# Worked problems: a binder for an XRE family regulator

Target: Transcriptional regulator, XRE family protein, from Actinomycetes: MPENPSPVKAARSRAGLRQADLAAAVGVSRQTVVSLERGDYAPSVYLAIRIARALSSSVEELFPLPEEH

Starting binder, the first parent: SKKEEAEEAEAEAAFAELEKIEKKIAKGTATLAELKEKFAVANKYQMKFSKGKTARSKYNGLRFLRKGVRLYRAIEKLKAKLSGGGKGGKKKNQ

The two are predicted to dock like this:
């Protein structure tokens, strides 16, 4: 089933970066970016801030909490 | 499992303390030392849960991340107030 892209993947795509480009910009492996783009766990606080800066976004937009009923 | 329940209870207690520090931030009564201490706590638990595979661990990782970011911002803001903006803050960085 197609899924909505994660906020990280969406922001990366809008910035025109490949996964490897983002990984290099924030100092992690490409596999770490793949894992982050699954959108279901958080990086370290420092890494989250670096990602938000690299993508001209915010941590709250990139790593939202799941909604509650 | 008793070990998992104890770990979760520890995490909930830590999260409650982070909620308390946010109230002190809003009142302007948090010190830099308190903010740094709670930032370390938030980062510790975020890192602990960031590698978990359960929905619970993923949720915990996200909530500690967001608390850590708020603390990081509060620390940066307070540091800027104490050191920037003029001559009065220059001697505070020891």
């Amino acid at each position: 089933m197609p899924e909505n892209p994660s906020p990280v993947k969406a922001a990366r795509s809008r910035a025109g970066l490949r996964q490897a480009d983002l990984a290099a910009a924030v100092g992690v492996s490409r596999q770490t970016v793949v894992s982050l783009e699954r959108g279901d766990y958080a990086p370290s606080v420092y890494l989250a801030i670096r990602i938000a800066r690299a993508l001209s976004s915010s941590v709250e937009e990139l790593f939202p909490l799941p909604e509650e009923h | 499992s008793k070990k998992e329940e104890a770990e979760e209870a520890e995490a909930e207690a830590a999260f409650a303390e982070l909620e308390k520090i946010e109230k002190k931030i809003a009142k302007g009564t948090a010190t830099l030392a308190e903010l740094k201490e709670k930032f370390a706590v938030a980062n510790k638990y975020q890192m602990k849960f960031s590698k978990g595979k359960t929905a619970r661990s993923k949720y915990n990782g996200l909530r500690f991340l967001r608390k850590g970011v708020r603390l990081y911002r509060a620390i940066e803001k307070l540091k800027a107030k104490l050191s920037g903006g003029g001559k009065g803050g220059k001697k505070k960085n020891q």

Every structure and outcome below is computed, not measured in a laboratory.

## 1. L62I

**Problem:** Say we engineer L62I into helix 3 of the binder. Is the predicted result a gain, a loss, or no real change in binding?

**Solution:** A gain, by prediction, and a plain one. In the parent, L62 packs on the target's F63. I62 keeps that contact and adds L65 and P66. Isoleucine is as greasy as leucine but branched differently, which probably suits this oily loop. Nearby, the binder's S50 gains a backbone-to-backbone H-bond with A42. I62 is carried forward.

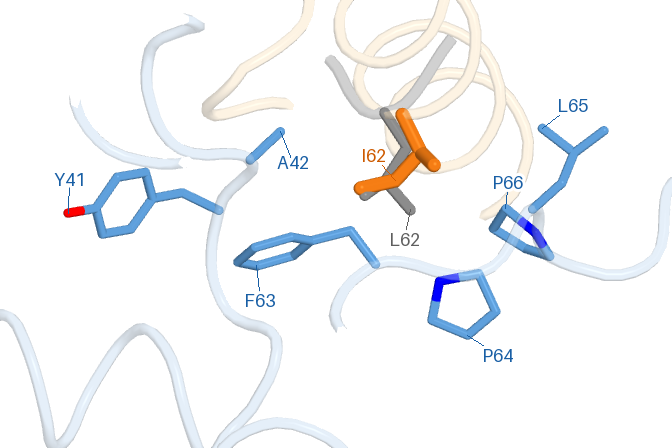
L62I, with the old side chain in gray, the new one in orange and target residues including F63, L65 and P66 in blue. These views use one predicted model apiece and draw its polar contacts as dashes; the text counts only contacts that most of the models share.

## 2. L65N

**Problem:** Which better describes the L65N variant: a stronger predicted binder than the parent, or a weaker one?

**Solution:** A much weaker one, by prediction. The parent's L65, on helix 3, packs on the target's P43, V45, A48 and F63. N65 gives up all of that packing for one H-bond to the backbone of P43. A polar side chain is likely a poor fit for such a greasy pocket. The parent keeps L65.

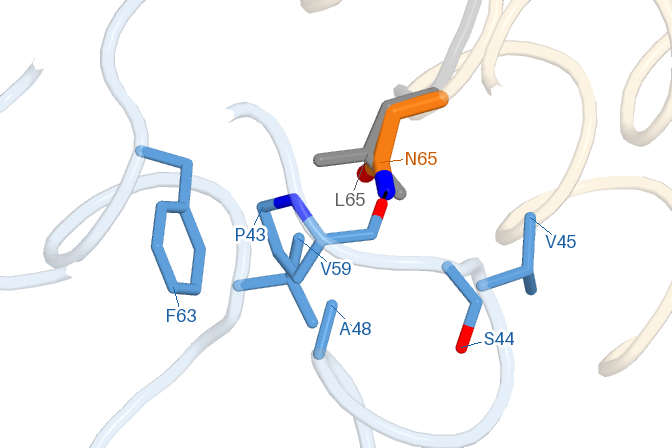
L65N, drawn with target residues P43, V45, A48, V59 and F63.

## 3. Q46R

**Problem:** Is predicted binding gained or reduced with Q46R, on helix 2?

**Solution:** Gained, plainly, according to the model. Q46 makes H-bonds to the backbone of the target's A42 and P43. R46 keeps both and also packs on P43 and S44, perhaps because arginine is longer. Elsewhere, the binder's K58 picks up a salt bridge with D40, and Y72 now packs on V45. R46 joins I62 in the parent.

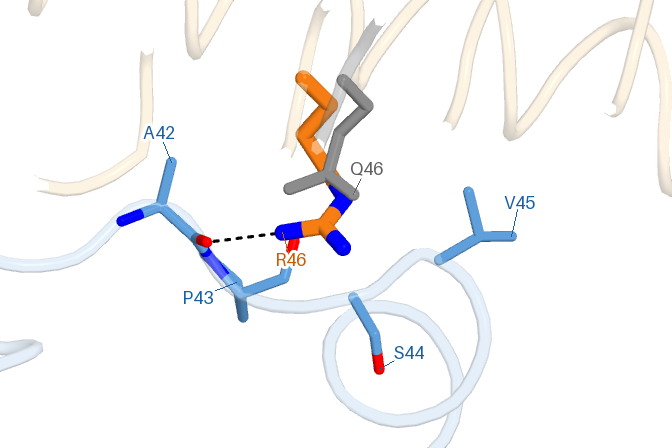
Q46R, drawn with target residues A42, P43, S44 and V45.

## 4. R46K

**Problem:** Say we now engineer R46K into the binder. Predicted gain, loss, or no real change in binding?

**Solution:** A loss, and a large one in the predictions. K46 still makes H-bonds to the backbone of A42 and P43, but it packs on A42 and P43 rather than P43 and S44. The salt bridge between the binder's K58 and the target's D40 disappears. Both side chains are positive, so charge alone does not seem to be what matters here. These modest shifts don't fully explain so big a drop. R46 stays.

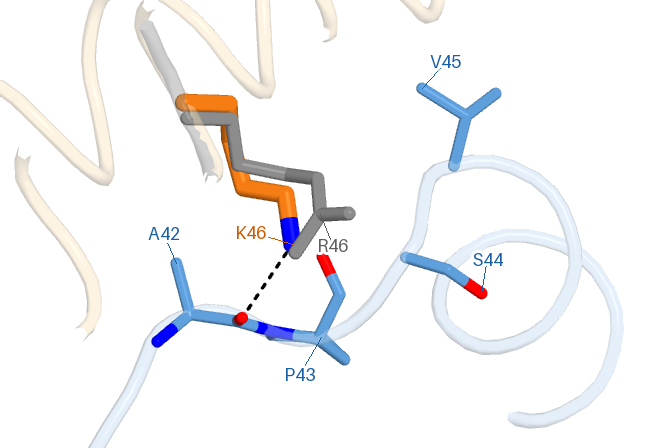
R46K, drawn with target residues A42, P43, S44 and V45.

## 5. Y59W and R66F

**Problem:** Which better describes the variant with both Y59W and R66F, on helix 3: a stronger predicted binder than the parent, or a weaker one?

**Solution:** A much weaker one, as modelled. The parent's Y59 packs on the target's L65, P66 and E68, and makes an H-bond with E68. W59 keeps only L65 and P66. R66 makes H-bonds to the backbone of E60 and F63; F66 packs more widely, on V59, E60, F63, P64 and L65, but cannot make those H-bonds. Lost polar contacts may be the cost, though the pair doesn't show which change does the harm. Neither is kept.

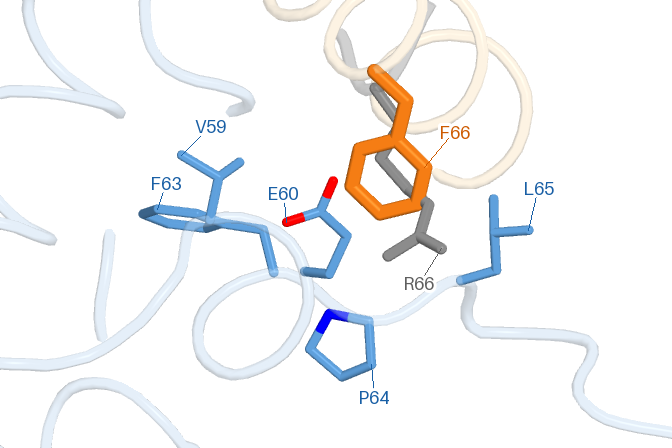
R66F, drawn with target residues V59, E60, F63, P64 and L65.

## 6. F39I

**Problem:** Is predicted binding gained or reduced with F39I, on helix 2?

**Solution:** Reduced, plainly, in the model. F39 packs on the target's V45, while I39 packs on Y46 instead. The binder's N43 gains contact with V45, yet V69 and Y72 both lose theirs, and S50 loses its backbone H-bond with A42. The smaller side chain, without an aromatic ring, probably fills this spot less well. The parent keeps F39.

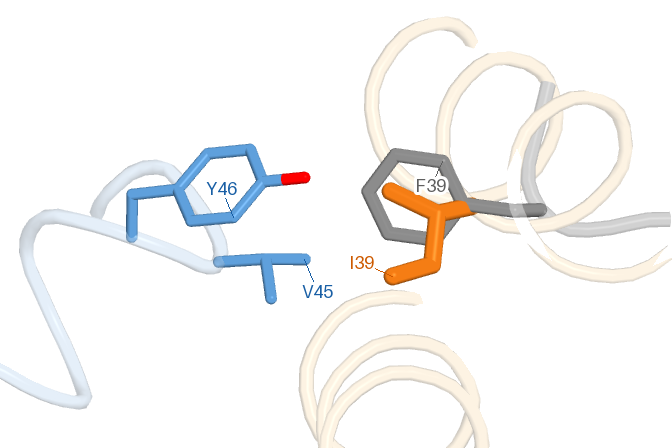
F39I, drawn with target residues V45 and Y46.

## 7. L65K and R66F

**Problem:** Say we engineer L65K and R66F together into the binder. Predicted gain, loss, or no real change in binding?

**Solution:** A large predicted loss. In the parent, L65 sits against P43, V45, A48 and F63, and R66 makes H-bonds to the backbone of E60 and F63. The model cannot place this variant reliably, so there are no new contacts to compare. Putting lysine's charge among greasy target residues is a likely problem, but the two changes are not separated. The parent stands.

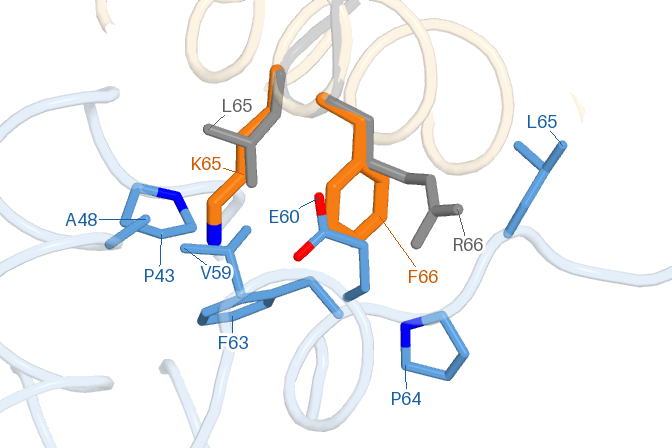
L65K and R66F, laid onto the earlier design's pose, with target residues including P43, A48, E60 and F63.

## 8. F39L

**Problem:** Which better describes the F39L variant: a stronger predicted binder than the parent, or a weaker one?

**Solution:** A weaker one, plainly, by prediction. F39 packs on the target's V45; L39 only grazes it, and the binder's V69 loses its own contact with V45. Leucine is greasy too, so what is missing is probably the size of the aromatic ring. F39 stays in the parent.

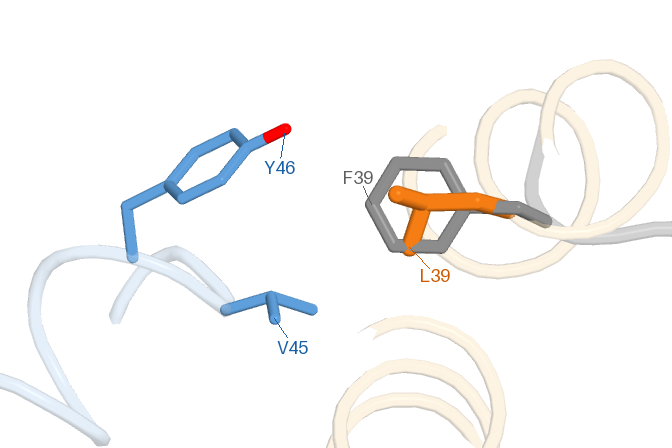
F39L, drawn with target residues V45 and Y46.

## 9. G86S

**Problem:** Is predicted binding gained or reduced with G86S, in a loop near the binder's C-terminal end?

**Solution:** Neither; it is expected to be about unchanged. G86 has no steady contact with the target, and nor does S86. A small change away from the interface would be expected to matter little. The parent keeps G86.

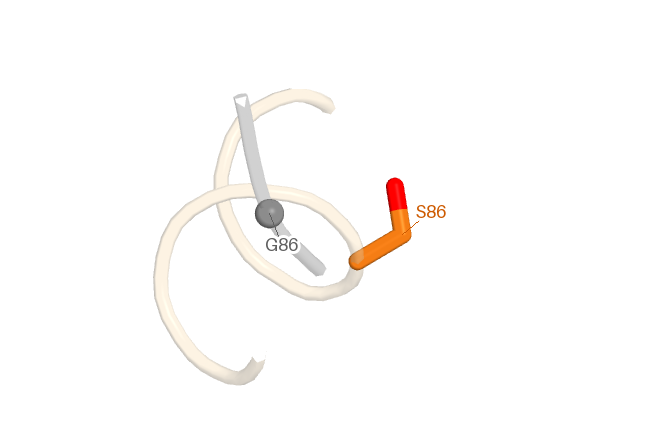
G86S, with the old binder laid onto the new pose and no target residue close enough to be drawn.

## 10. Y59F and L65F

**Problem:** Say we engineer Y59F and L65F together into helix 3. Predicted gain, loss, or no real change in binding?

**Solution:** A loss, and a large one, in the predictions. F65 touches more of the target than L65 does, adding A42 and V59 to P43, V45, A48 and F63. F59, however, packs only on P66 and, with no hydroxyl, cannot make Y59's H-bond with E68. The binder's I62 also loses F63. Phenylalanine may be too bulky at 65, but the pair leaves the blame unassigned. Neither change is kept.

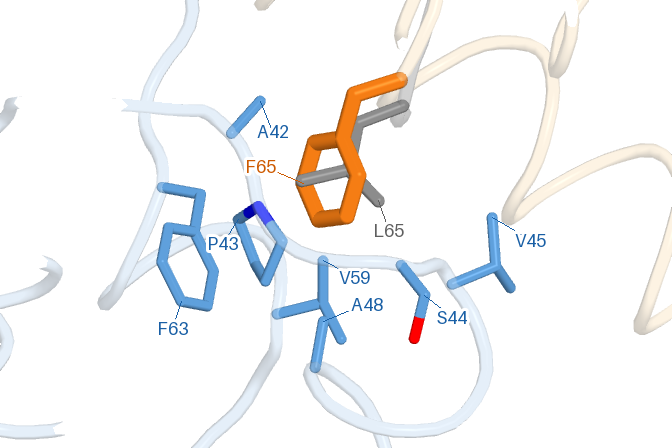
L65F, drawn with target residues including P43, V45, A48, V59 and F63.

## 11. I62R

**Problem:** Which better describes the I62R variant: a stronger predicted binder than the parent, or a weaker one?

**Solution:** A weaker one, plainly, as modelled. I62 packs on the target's F63, L65 and P66. R62 packs on F63, P64 and P66 and gains an H-bond to the backbone of P64, while the binder's Y59 loses L65. Burying a charged side chain against greasy residues probably costs more than the new H-bond returns. I62 stays.

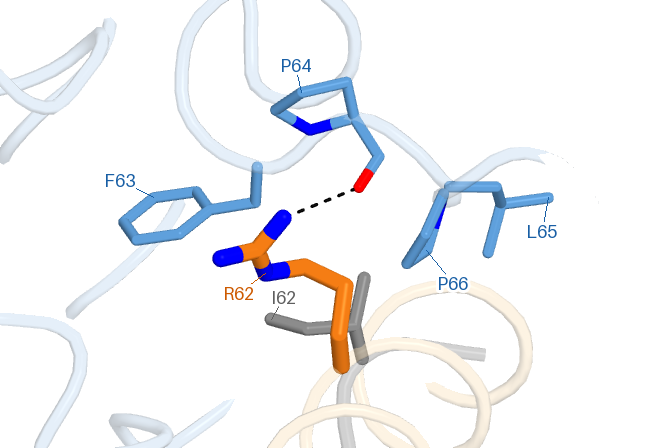
I62R, drawn with target residues F63, P64, L65 and P66.

## 12. V69K and R73F

**Problem:** Is predicted binding gained or reduced with V69K and R73F together, on helix 3?

**Solution:** Reduced, plainly, by the model's estimate. The parent's V69 packs on V45 and V59, and R73 forms a salt bridge with E60. In the variant, K69 takes over the salt bridge with E60 but loses V45, while F73 packs on I49. The charge pairing is only moved, so the lost greasy contact may be what tells. The changes are not tested apart, and the parent remains.

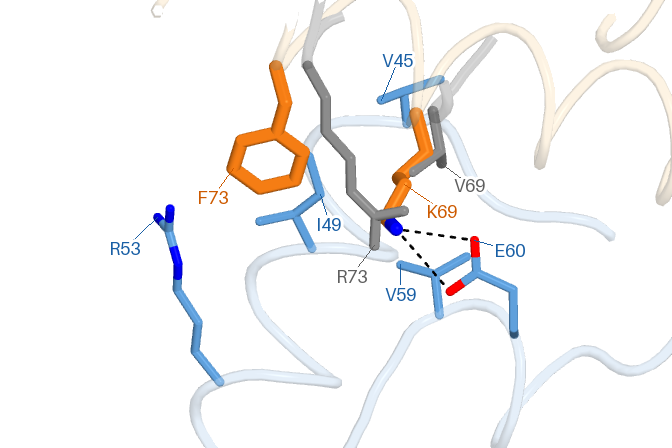
V69K and R73F, drawn with target residues including V45, I49, V59 and E60.

## 13. Y59F and V69K

**Problem:** Say we engineer Y59F and V69K together into the binder. Predicted gain, loss, or no real change in binding?

**Solution:** A large predicted loss. Y59 packs on L65, P66 and E68 and makes an H-bond with E68; V69 packs on V45 and V59. The variant's placement is too uncertain to read new contacts from. Losing the tyrosine's hydroxyl and putting a charge beside valines could both hurt, and nothing here separates them. The parent is unchanged.

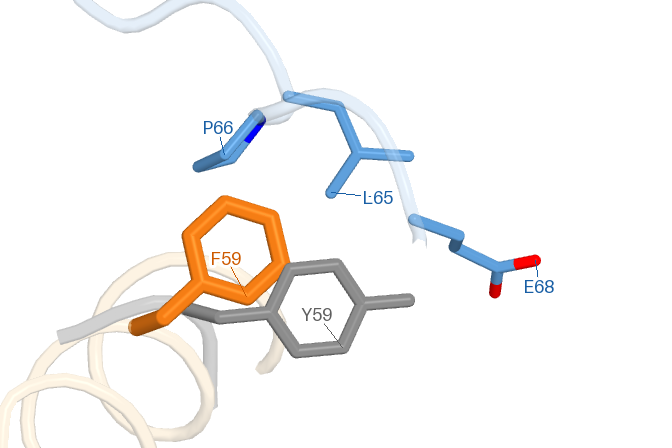
Y59F, laid onto the earlier design's pose, with target residues L65, P66 and E68.

## 14. K58T

**Problem:** Which better describes the K58T variant, on helix 3: a stronger predicted binder than the parent, or a weaker one?

**Solution:** A weaker one, plainly, by prediction. K58 forms a salt bridge with the target's D40. T58 is shorter and uncharged, and merely brushes G39. Losing the opposite charge facing D40 is the likely reason. K58 stays.

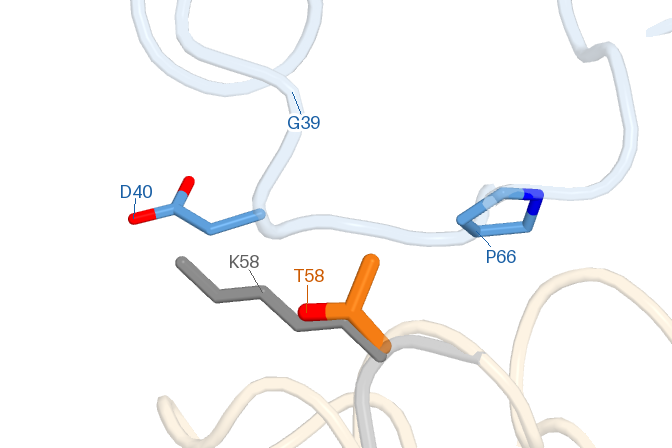
K58T, drawn with target residues G39, D40 and P66.

## 15. R66T

**Problem:** Is predicted binding gained or reduced with R66T?

**Solution:** Reduced, plainly, in the computed ranking. R66 packs on the target's E60 and L65 and makes H-bonds to the backbone of E60 and F63. T66 holds no steady contact with the target at all, probably because it is too short. The parent keeps R66.

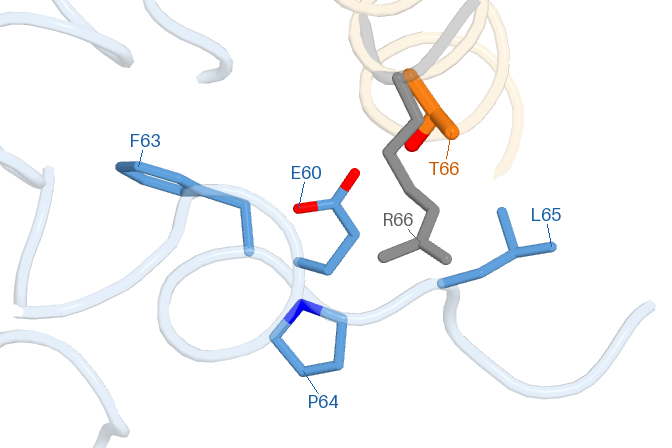
R66T, drawn with target residues E60, F63, P64 and L65.

## 16. I62L

**Problem:** Say we engineer I62L into the binder, restoring the starting residue. Predicted gain, loss, or no real change in binding?

**Solution:** A plain predicted loss. I62 packs on F63, L65 and P66, whereas L62 makes only slight contact with F63, P64 and L65. The binder's K58 loses its salt bridge with D40, and R66 its H-bond to the backbone of E60. The two side chains match in size and greasiness, so shape is the likely difference. I62 stays.

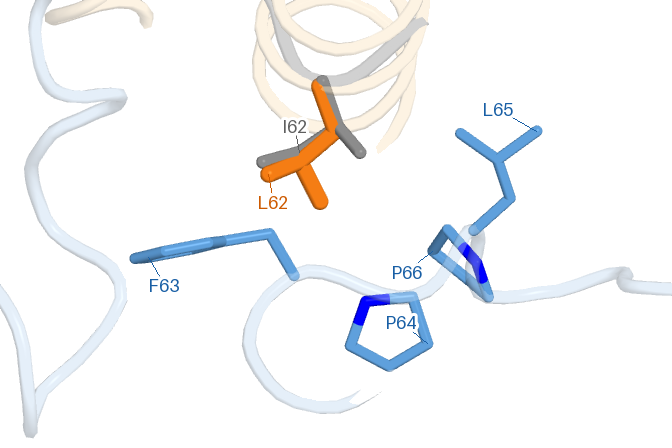
I62L, drawn with target residues F63, P64, L65 and P66.

## 17. N43Q and R66L

**Problem:** Which better describes the variant with N43Q, on helix 2, and R66L, on helix 3: a stronger predicted binder than the parent, or a weaker one?

**Solution:** A stronger one, plainly, by prediction. N43 has no steady contact in the parent; Q43, one carbon longer, packs on V45 and makes an H-bond to its backbone. L66 gives up R66's H-bonds to the backbone of E60 and F63 but still packs on E60 and L65. The binder's R56 also gains a salt bridge with E68. The new reach of Q43 may help, but the pair is not split. Both changes are carried forward.

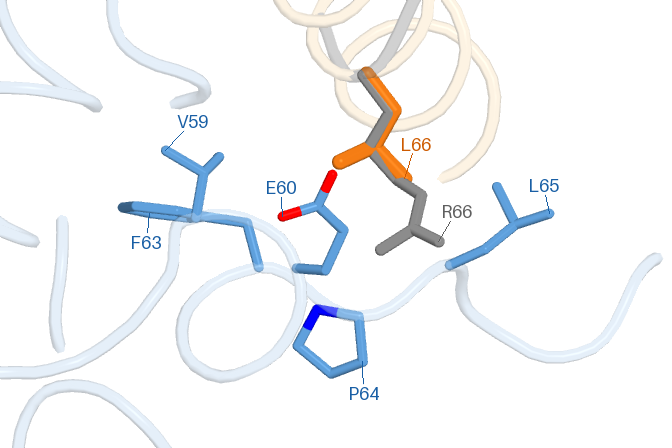
R66L, drawn with target residues V59, E60, F63, P64 and L65.

## The best design

This last variant is the best overall, predicted to be far better than the starting binder. It carries L62I, Q46R, N43Q and R66L: SKKEEAEEAEAEAAFAELEKIEKKIAKGTATLAELKEKFAVAQKYRMKFSKGKTARSKYNGIRFLLKGVRLYRAIEKLKAKLSGGGKGGKKKNQ

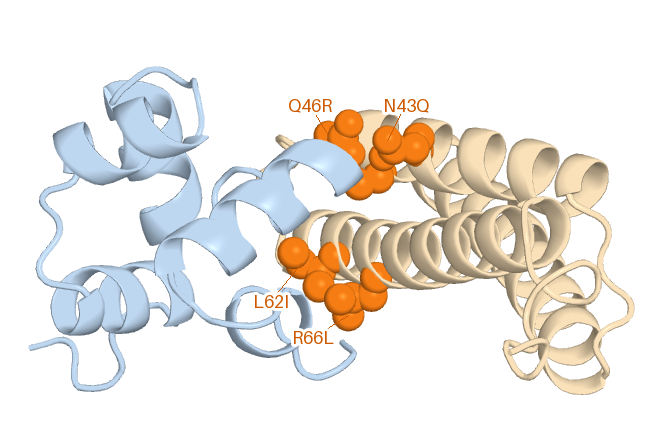
The whole final complex, with the target in pale blue, the binder in pale orange and the side chains that differ from the start as orange spheres.

## What this target wants from a binder

The predictions favor a greasy core on helix 3. Position 65 faces P43, V45, A48 and F63 and favors leucine: asparagine alone fares far worse, and lysine and phenylalanine fail in company with other changes. Position 62, against F63, L65 and P66, favors isoleucine over leucine or arginine. On helix 2, position 39 favors phenylalanine against V45 and Y46 over smaller greasy residues.

Around that core, polar reach helps. Position 46 favors arginine, not lysine, beside A42, P43 and S44. Position 58 favors a positive charge facing D40.

Other lessons are less certain. Tyrosine at 59, valine at 69 and arginine at 73 look worth keeping, but they were changed only in pairs. At 66, threonine is too short; leucine does well alongside Q43, while phenylalanine appears only in losing pairs. Avoid putting charged or polar groups into the greasy pocket, and expect little from changes at positions like 86 that never reach the target.